A nanobody against a proprotein convertase P-domain protein

The target was a proprotein convertase P-domain-containing protein from Micromonosporaceae, possibly a single domain of it. The binder was a 121-residue nanobody, numbered sequentially here instead of by an antibody scheme.

Target sequence: MTIATSASTPAGTYPVTVTGTGTSGTRSASYTLTVIDGPGGCSGSNGGDVPIQDVGPAALSTITIVGCDRAPSTSTKVAVTIVHSFRGDLLLDLVAPDGTAYRLKAASPYDSADNVNSTYTVNVSGESANGNWKLRAQDLFAQDTGYINTWTLTL

Starting nanobody: QVQLVESGGGLVQAGGSLRLSCAASGFTFEIIVMYWYRQAPGKEREWVAAILLEDGYSRYADSVKGRFTISRDNAKNTVYLQMNSLKPEDTAVYYCNVAYLVGGEVNYGYWGQGTQVTVSA

Co-folded model of the target and the binder:
């Protein structure tokens, strides 16, 4: 028995009832199907806040991609919202499931704005699409703190 | 692995100046930030200053802003802390540290022995 979803199926958990009919009557069983965001499972979001420490371990936020039937595009989009008091202190990377890091944003003294509210384009087409993708935010300087608010990955 | 050697400490009267050095040696890893920390007796180590080695962008703890200046000499893998208008509360062992990249991931260096700064009233 095969259960299929379409790219237009909203993310969420769906009960699936399988009904069989035979000479002894009808029987049914219930299963749970989880559909992740995005067309064919190639997109996802994480809205969970992750604190960014002053000069400490990187903050990591994970999006798990399951059911993506293609390689990531050469124009993969990473939409990022980070609350921070001086975004120039932040080093941002997209980390592929195999651990390979792709720099989204370097630290810069010329970027004095608060907060990150940006969409980055990155070529990760050489990576496998399915697995745990991470946004890694590293605060390289003290005195300014913040948190990863939300991010969206579109492979 | 990066080795860090601090020097330049000593005894100085309040209002005086000292210049500390931190020499980093030994590695193929890219050092991206160098830090100064200090630790007074019976207290936790606290951050003092940092400098991004690529372009010299620097940050300071509030307690030292306007009095201390961090600078770098990338050819020597050395960072300096010029400490002016010293106060008795600046008395501490001063340590440097680094942030460096391994496979794109940030790692922090190891603590050395530090250099003692003593500021008399």
């Amino acid at each position: 028995m095969t259960i299929a979803t379409s790219a237009s199926t909203p993310a969420g958990t769906y009960p699936v009832t399988v009904t069989g009919t035979g000479t002894s009557g009808t029987r049914s069983a219930s299963y749970t199907l989880t559909v992740i965001d995005g067309p064919g499972g190639c997109s996802g979001s994480n809205g969970g806040d992750v604190p960014i420490q002053d000069v400490g371990p990187a903050a990591l936020s994970t999006i798990t991609i399951v059911g993506c039937d293609r390689a990531p595009s050469t124009s993969t989009k990473v939409a990022v919202t980070i609350v921070h008091s001086f975004r120039g202190d932040l080093l941002l990377d997209l980390v592929a499931p195999d651990g390979t890091a792709y720099r989204l944003k370097a630290a810069s003294p010329y970027d004095s704005a608060d907060n990150v509210n940006s969409t980055y384009t990155v070529n990760v087409s050489g990576e496998s699409a399915n697995g745990n993708w991470k946004l890694r935010a590293q605060d390289l300087f003290a005195q300014d703190t913040g948190y990863i608010n939300t991010w969206t990955l579109t492979l | 692995q990066v080795q860090l050697v601090e020097s330049g400490g000593g005894l100085v009267q309040a209002g005086g100046s000292l210049r500390l050095s931190c020499a980093a040696s030994g590695f193929t890893f890219e050092i991206i930030v160098m830090y100064w920390y200090r630790q007074a007796p019976g207290k936790e180590r606290e951050w003092v200053a940092a400098i991004l080695l690529e372009d010299g962008y620097s940050r300071y703890a509030d307690s030292v802003k306007g009095r201390f200046t961090i600078s770098r000499d990338n050819a020597k893998n050395t960072v300096y802390l010029q400490m002016n208008s010293l106060k008795p509360e600046d008395t501490a062992v001063y340590y440097c540290n680094v942030a460096y990249l391994v496979g794109g991931e940030v790692n922090y260096g190891y603590w050395g022995q530090g250099t003692q700064v003593t500021v008399s009233a």

The site centred on an exposed hydrophobic pair, the target's Leu140 and Phe141, among loops bearing Val55, Phe86 and Pro109 and beside a strand bearing Arg136 and Gln138. The nanobody approached it with all three CDR loops, and its framework Trp47 lay against the target's Ala142 and Gln143. Every structure and outcome below came from computation, and none was measured in a laboratory. Each trial modified the current lead, initially the starting nanobody, and was compared with it.

The first trial combined Y35L in CDR1 with L52I in CDR2, and predicted binding was weaker. The binder's Tyr35 had packed on the target's Val55 and hydrogen-bonded to the Leu140 backbone, while its Leu52 only grazed the target. Leucine cannot make that hydrogen bond, a plausible cost, but the variant had no reliable pose and neither mutation was tested alone.

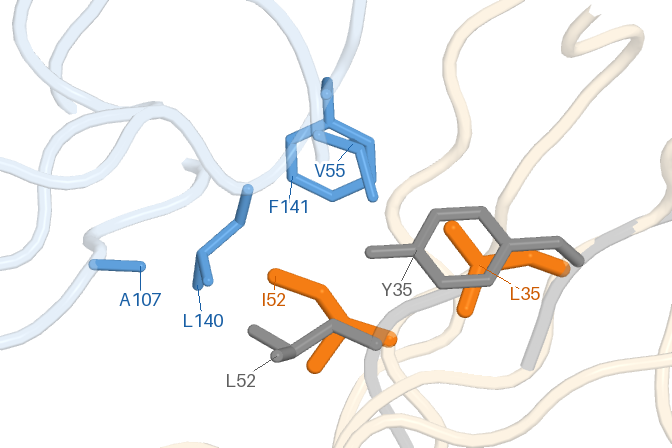
Y35L and L52I near the target's Val55, Leu140 and Phe141, with old side chains in gray, new ones in orange and target residues in blue. Here and below, any dashes link polar atoms that lie close in one sampled model; the text goes by what most predictions agree on, which may be fewer bonds.

Trial 2 made G104L in CDR3, which was predicted to strengthen binding greatly. The glycine had offered only a backbone hydrogen bond to the target's Arg136. Leucine packed along the target's Ala101, Tyr102 and Arg103, and its backbone bonded to Arg103 instead. The binder's Val33 also gained contact with the target's Phe141. A hydrophobic side chain probably helped by covering strand surface that glycine left bare. This variant became the current lead.

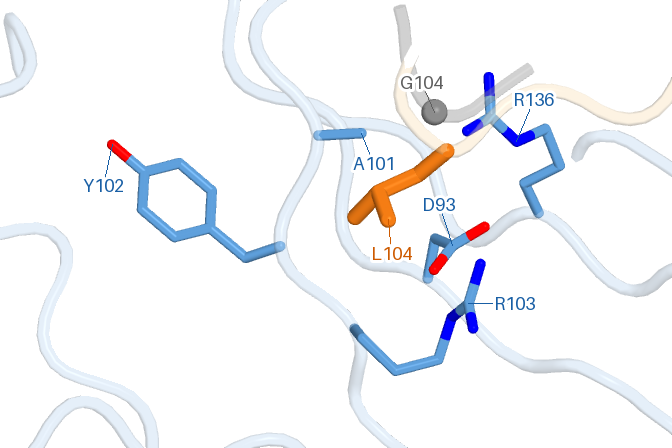
G104L beside the target's Ala101, Tyr102, Arg103 and Arg136.

Trial 3 paired V33I in CDR1 with Y57G in CDR2, leaving predicted binding about the same. Ile33 touched the target's Leu140 and Phe141, as valine had. Gly57 gave up the tyrosine's packing on the target's Pro109 and Phe141 but made a backbone hydrogen bond to Tyr110, and the binder's Arg59 reached Pro109. Gains and losses may have balanced, and the current lead stayed.

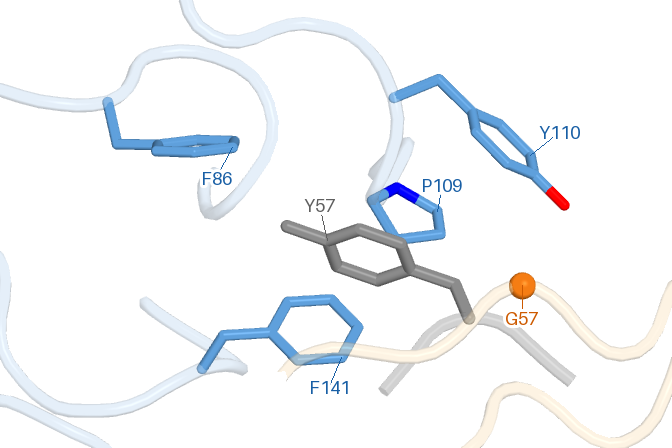
Y57G with the target's Phe86, Pro109, Tyr110 and Phe141.

With Y35K and the CDR3 mutation E105Q in trial 4, predicted binding was much weaker. Lys35 kept the hydrogen bond to the target's Leu140 backbone but lost the packing on Val55. Gln105 hardly touched the target's Arg136, against which glutamate had rested, and the binder's Tyr108 lost its hydrogen bonds to Gly56 and Gln138 on the target. Losing either the ring or the negative charge could have mattered.

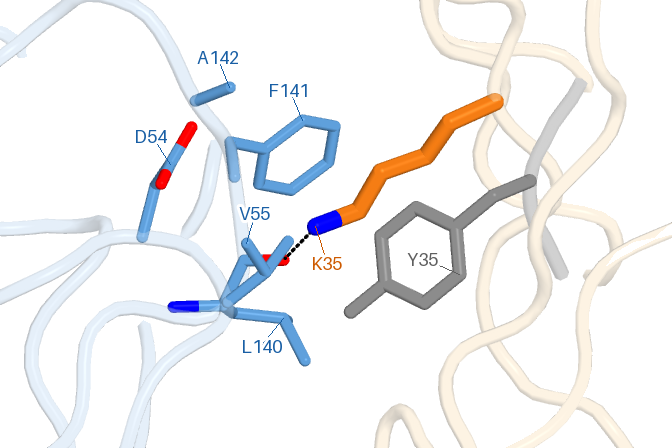
Y35K near the target's Val55, Leu140 and Phe141.

Trial 5 introduced A50V in CDR2 and Y108F in CDR3, together predicted to weaken binding. Phe108 still lay on the target's Val55 and Gly56 but, lacking a hydroxyl, made no hydrogen bond to Gly56 or Gln138. Val50 kept alanine's contact with the target's Phe141, yet the binder's Val33 came away from Leu140 and Phe141, perhaps through crowding.

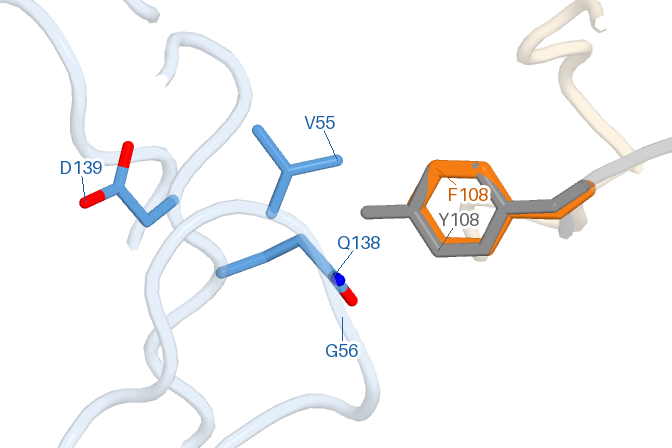
Y108F against the target's Val55, Gly56 and Gln138.

In trial 6, I32Y, L52P and Y108F gave far weaker predicted binding. The binder's Ile32, in CDR1, had rested on the target's Leu140, and its Leu52 on Pro109. No dependable pose emerged. A bulky ring, a backbone-constraining proline and a missing hydroxyl were all possible causes.

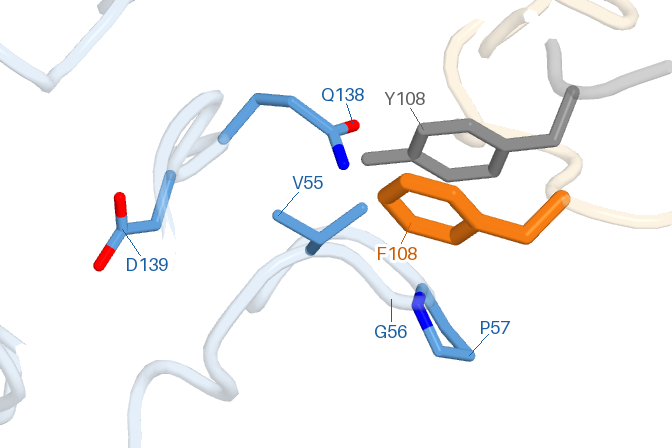
Y108F laid onto the earlier design's pose, near the target's Val55, Gly56 and Gln138.

Trial 7 tested V106P in CDR3 alone, and predicted binding fell sharply. Valine had packed on the target's Gln138 and Leu140, whereas the proline variant could not be placed with confidence. Proline restricts the backbone and removes its amide hydrogen, which may have kept the loop from lying along the target's strand.

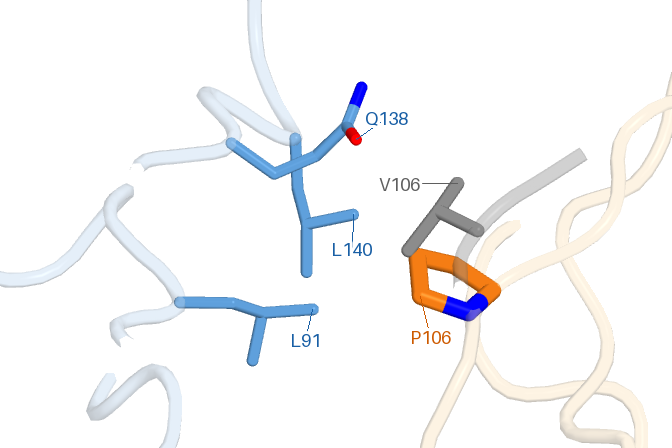
V106P with the target's Leu91, Gln138 and Leu140.

L104K and E105I, in trial 8, were predicted to weaken binding severely. The original residues had covered the target's Ala101 to Arg103 and its Arg136, respectively, and the variant's pose was uncertain. Adding a positive charge and removing a negative one beside these arginines was probably unfavourable.

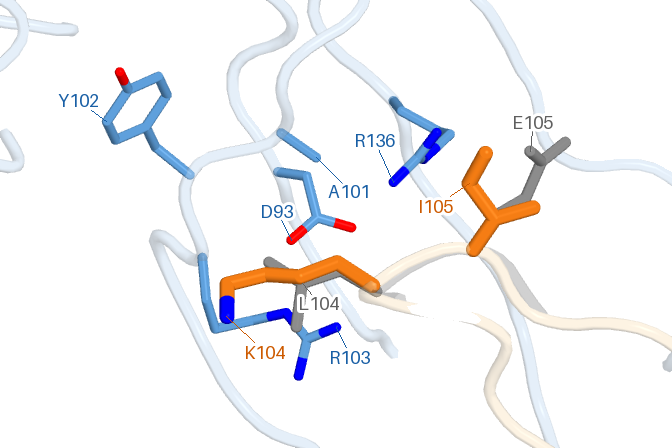
L104K and E105I near the target's Ala101, Arg103 and Arg136.

Trial 9 combined R59F in CDR2 with L104K, and predicted binding was much weaker, again without a trustworthy pose. The binder's Arg59 had packed on the target's Phe86 and Phe141 and formed salt bridges with Asp89 and Asp144. Phenylalanine could not pair with those acids, though Lys104 might equally have caused the decline.

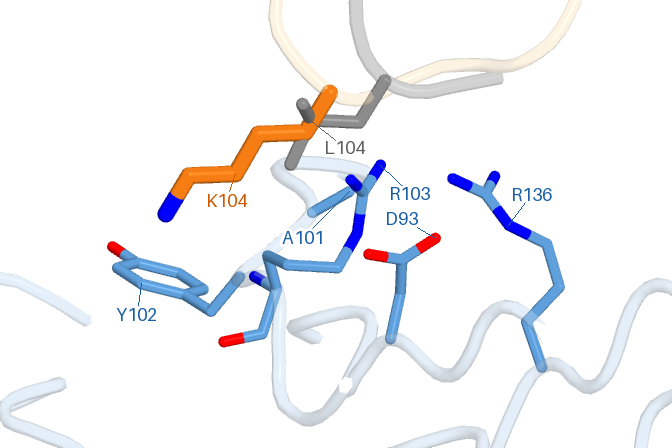
L104K near the target's Asp93, Ala101 and Arg103.

Trial 10 brought together Y35L, Y57F and V106I, for a large drop in predicted binding. These positions had contacted the target's Val55, Pro109, Leu140 and neighbouring residues, and no pose was clear enough to show what remained. Y35L was the least conservative mutation and had also featured in trial 1, making it a suspect only.

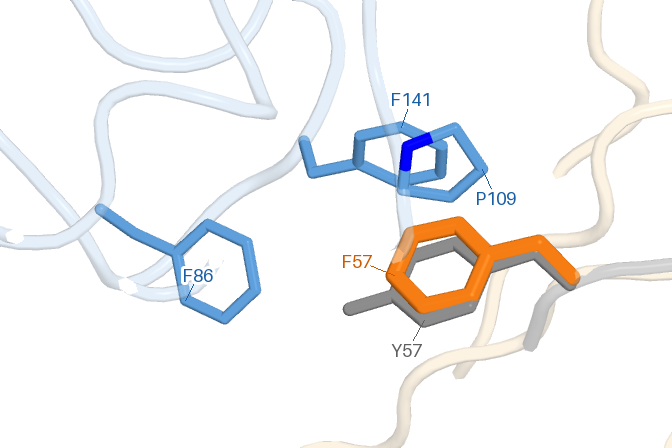
Y57F laid onto the earlier design's pose, with the target's Phe86, Pro109 and Phe141.

Trial 11 tried V33I alone, and predicted binding was essentially unchanged. Isoleucine kept valine's contacts with the target's Leu140 and Phe141. The binder's Glu105 gained a salt bridge to the target's Arg136, while its Ile32 left Leu140 and its Tyr108 lost its hydrogen bonds. The extra carbon apparently rearranged contacts without net benefit, and it was not kept.

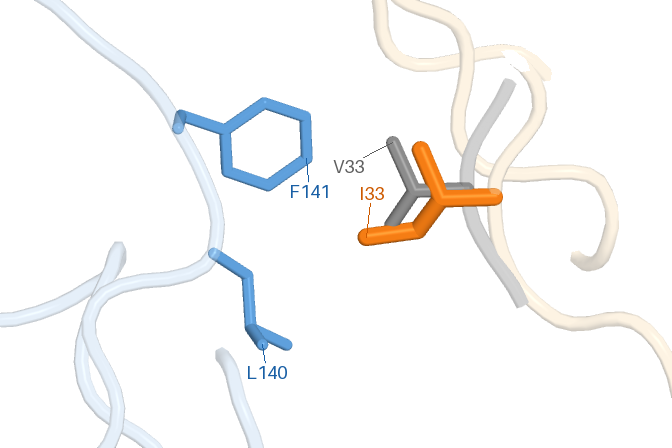
V33I against the target's Leu140 and Phe141.

Trial 12 paired Y57G with G103N in CDR3, and predicted binding was stronger. Gly57 again traded packing on the target's Pro109 and Phe141 for a backbone hydrogen bond to Tyr110. Asn103 brushed the target's Ala101 and Arg136, where glycine had made no steady contact. These modest changes did not show which mutation helped, and both passed into the current lead.

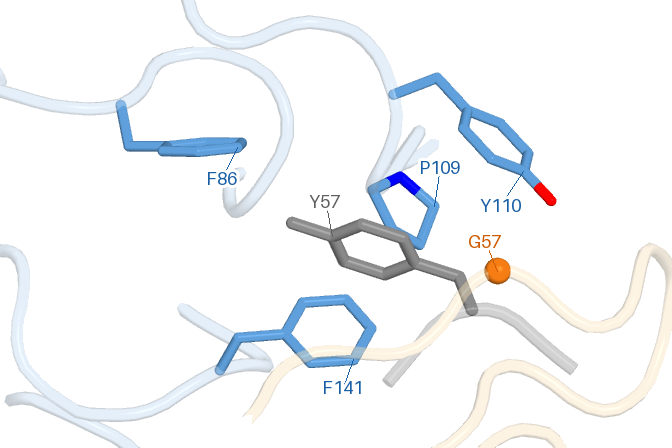
Y57G near the target's Pro109, Tyr110 and Phe141.

Trial 13 applied V33I to this new background, where it was predicted to weaken binding greatly. Ile33 still touched the target's Leu140 and Phe141, and the binder's Ile32 lost Leu140. That same loss had been tolerated in trial 11, so the contacts did not explain the difference.

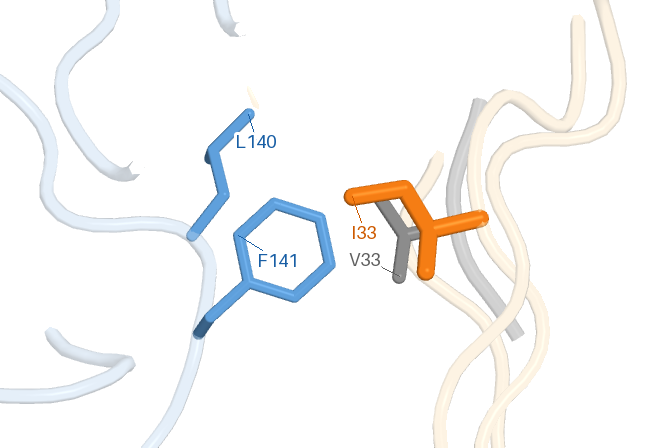
V33I beside the target's Leu140 and Phe141.

In trial 14, V33I joined the CDR3 mutations A99G and N107L, and the set was predicted to strengthen binding. Ile33 now packed only on the target's Phe141, and neither the binder's Gly99 nor its Leu107 contacted the target steadily. However, the binder's Leu52 gained Phe141, and its Asn103 hydrogen-bonded to the target's Gly99 backbone and, through its own backbone, to Arg136. Since V33I alone had hurt, the CDR3 mutations may have let the loop settle differently. All three entered the current lead.

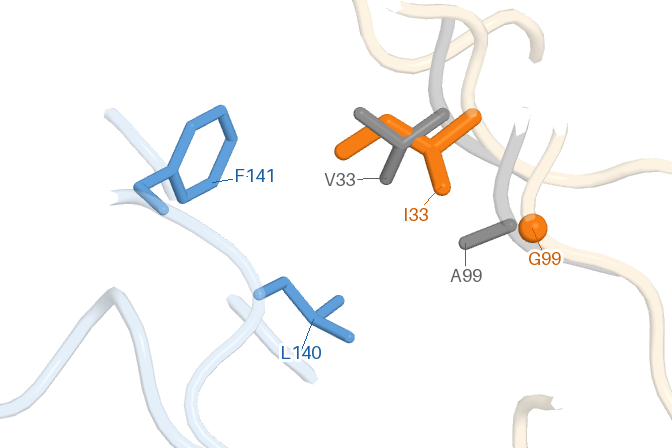
V33I and A99G with the target's Leu140 and Phe141.

Trial 15 tested Y35K by itself, and predicted binding was weaker. Lysine preserved the hydrogen bond to the target's Leu140 backbone but not the packing on Val55, and the binder's Tyr108 lost hold of the target's Val55 and Gly56. The hydrogen bond was evidently not enough, and the ring probably supported this whole corner of the interface.

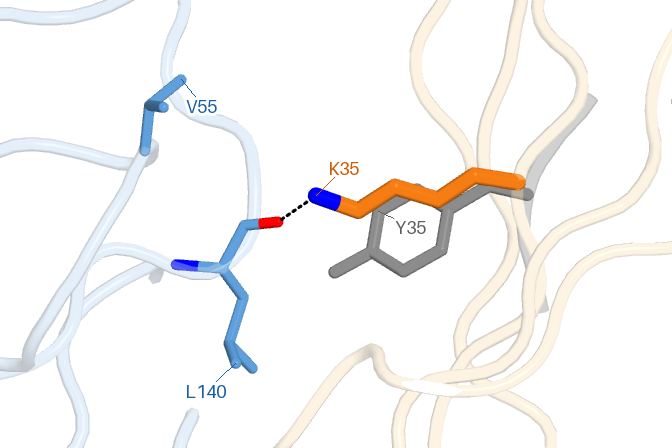
Y35K near the target's Val55 and Leu140.

Trial 16 made N103W, L104D and E105L, and predicted binding was far weaker. The variant had no credible pose. Together the mutations removed the asparagine side chain, the leucine covering the target's Ala101 to Arg103, and the glutamate paired with its Arg136, so their individual costs could not be separated.

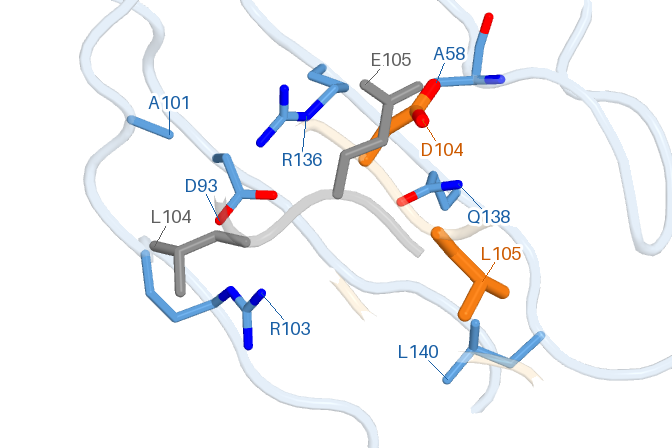
L104D and E105L laid onto the earlier design's pose, near the target's Ala101, Arg103 and Arg136.

V106R, in trial 17, was predicted to weaken binding drastically. Valine had packed on the target's Leu140 while its backbone hydrogen-bonded to Gln138. The arginine variant could not be positioned reliably. A long, charged side chain probably fitted poorly in a spot suited to a compact hydrophobic one.

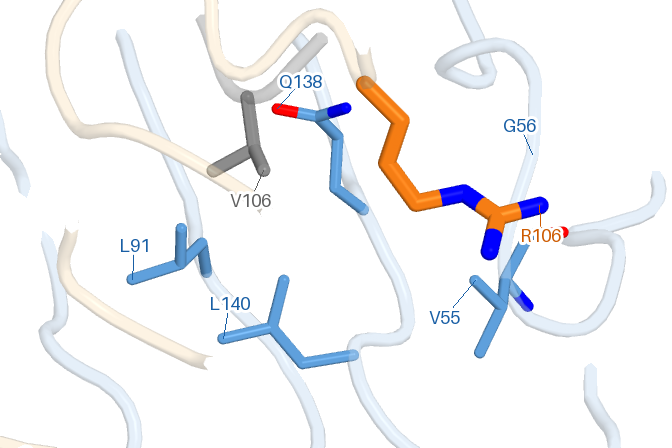
V106R laid onto the earlier design's pose, with the target's Leu91, Gln138 and Leu140.

Trial 18 combined A50G, R59T and Y108F, and predicted binding dropped steeply. Gly50 scarcely reached the target's Phe141. Thr59 kept Phe141 but lost arginine's packing on Phe86 and its salt bridge to Asp89, while Phe108 packed on the target's Val55 and Gly56 as tyrosine had. The losses in CDR2 seemed the likelier cause, though none was isolated.

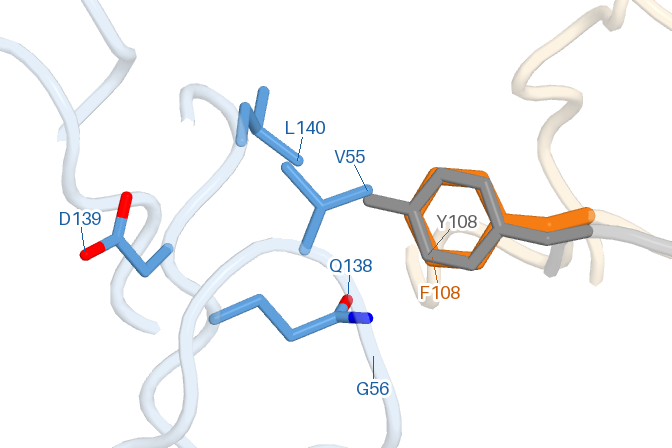
Y108F against the target's Val55 and Gly56.

The best design overall was that of trial 14, carrying V33I, Y57G, A99G, G103N, G104L and N107L. Its interface was modelled with confidence, and its predicted binding was far stronger than that of the starting nanobody.

Final nanobody: QVQLVESGGGLVQAGGSLRLSCAASGFTFEIIIMYWYRQAPGKEREWVAAILLEDGGSRYADSVKGRFTISRDNAKNTVYLQMNSLKPEDTAVYYCNVGYLVNLEVLYGYWGQGTQVTVSA

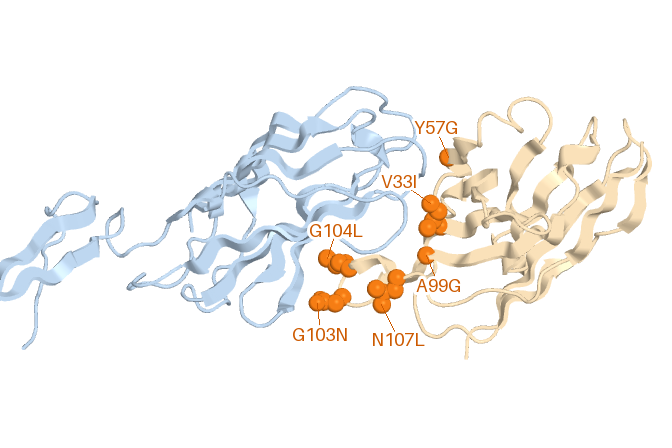
The final complex, with the target in pale blue, the binder in pale orange and side chains that differ from the start as orange spheres.

The predictions favoured a binder that enclosed the target's Leu140 and Phe141 in hydrophobic side chains, here Ile33, Ala50, Leu52 and Val106, with Trp47 alongside. They favoured tyrosine at binder position 35, able both to pack and to hydrogen-bond, and a compact hydrophobic residue at 106. The clearest single gain came from leucine at 104, covering the target's Ala101 to Arg103. With less certainty, since they were only changed alongside other residues, the predictions favoured the binder's Arg59 opposite Asp89, Glu105 opposite Arg136, Tyr108 over Val55 and Asn103 for hydrogen bonding. Position 57 could do without a ring, and the effect of isoleucine at 33 depended on its background. The choices to avoid were lysine at 35 and proline or arginine at 106 and, on the evidence of combined mutations, leucine at 35, a charge at 104, or loss of the charges at 59 and 105.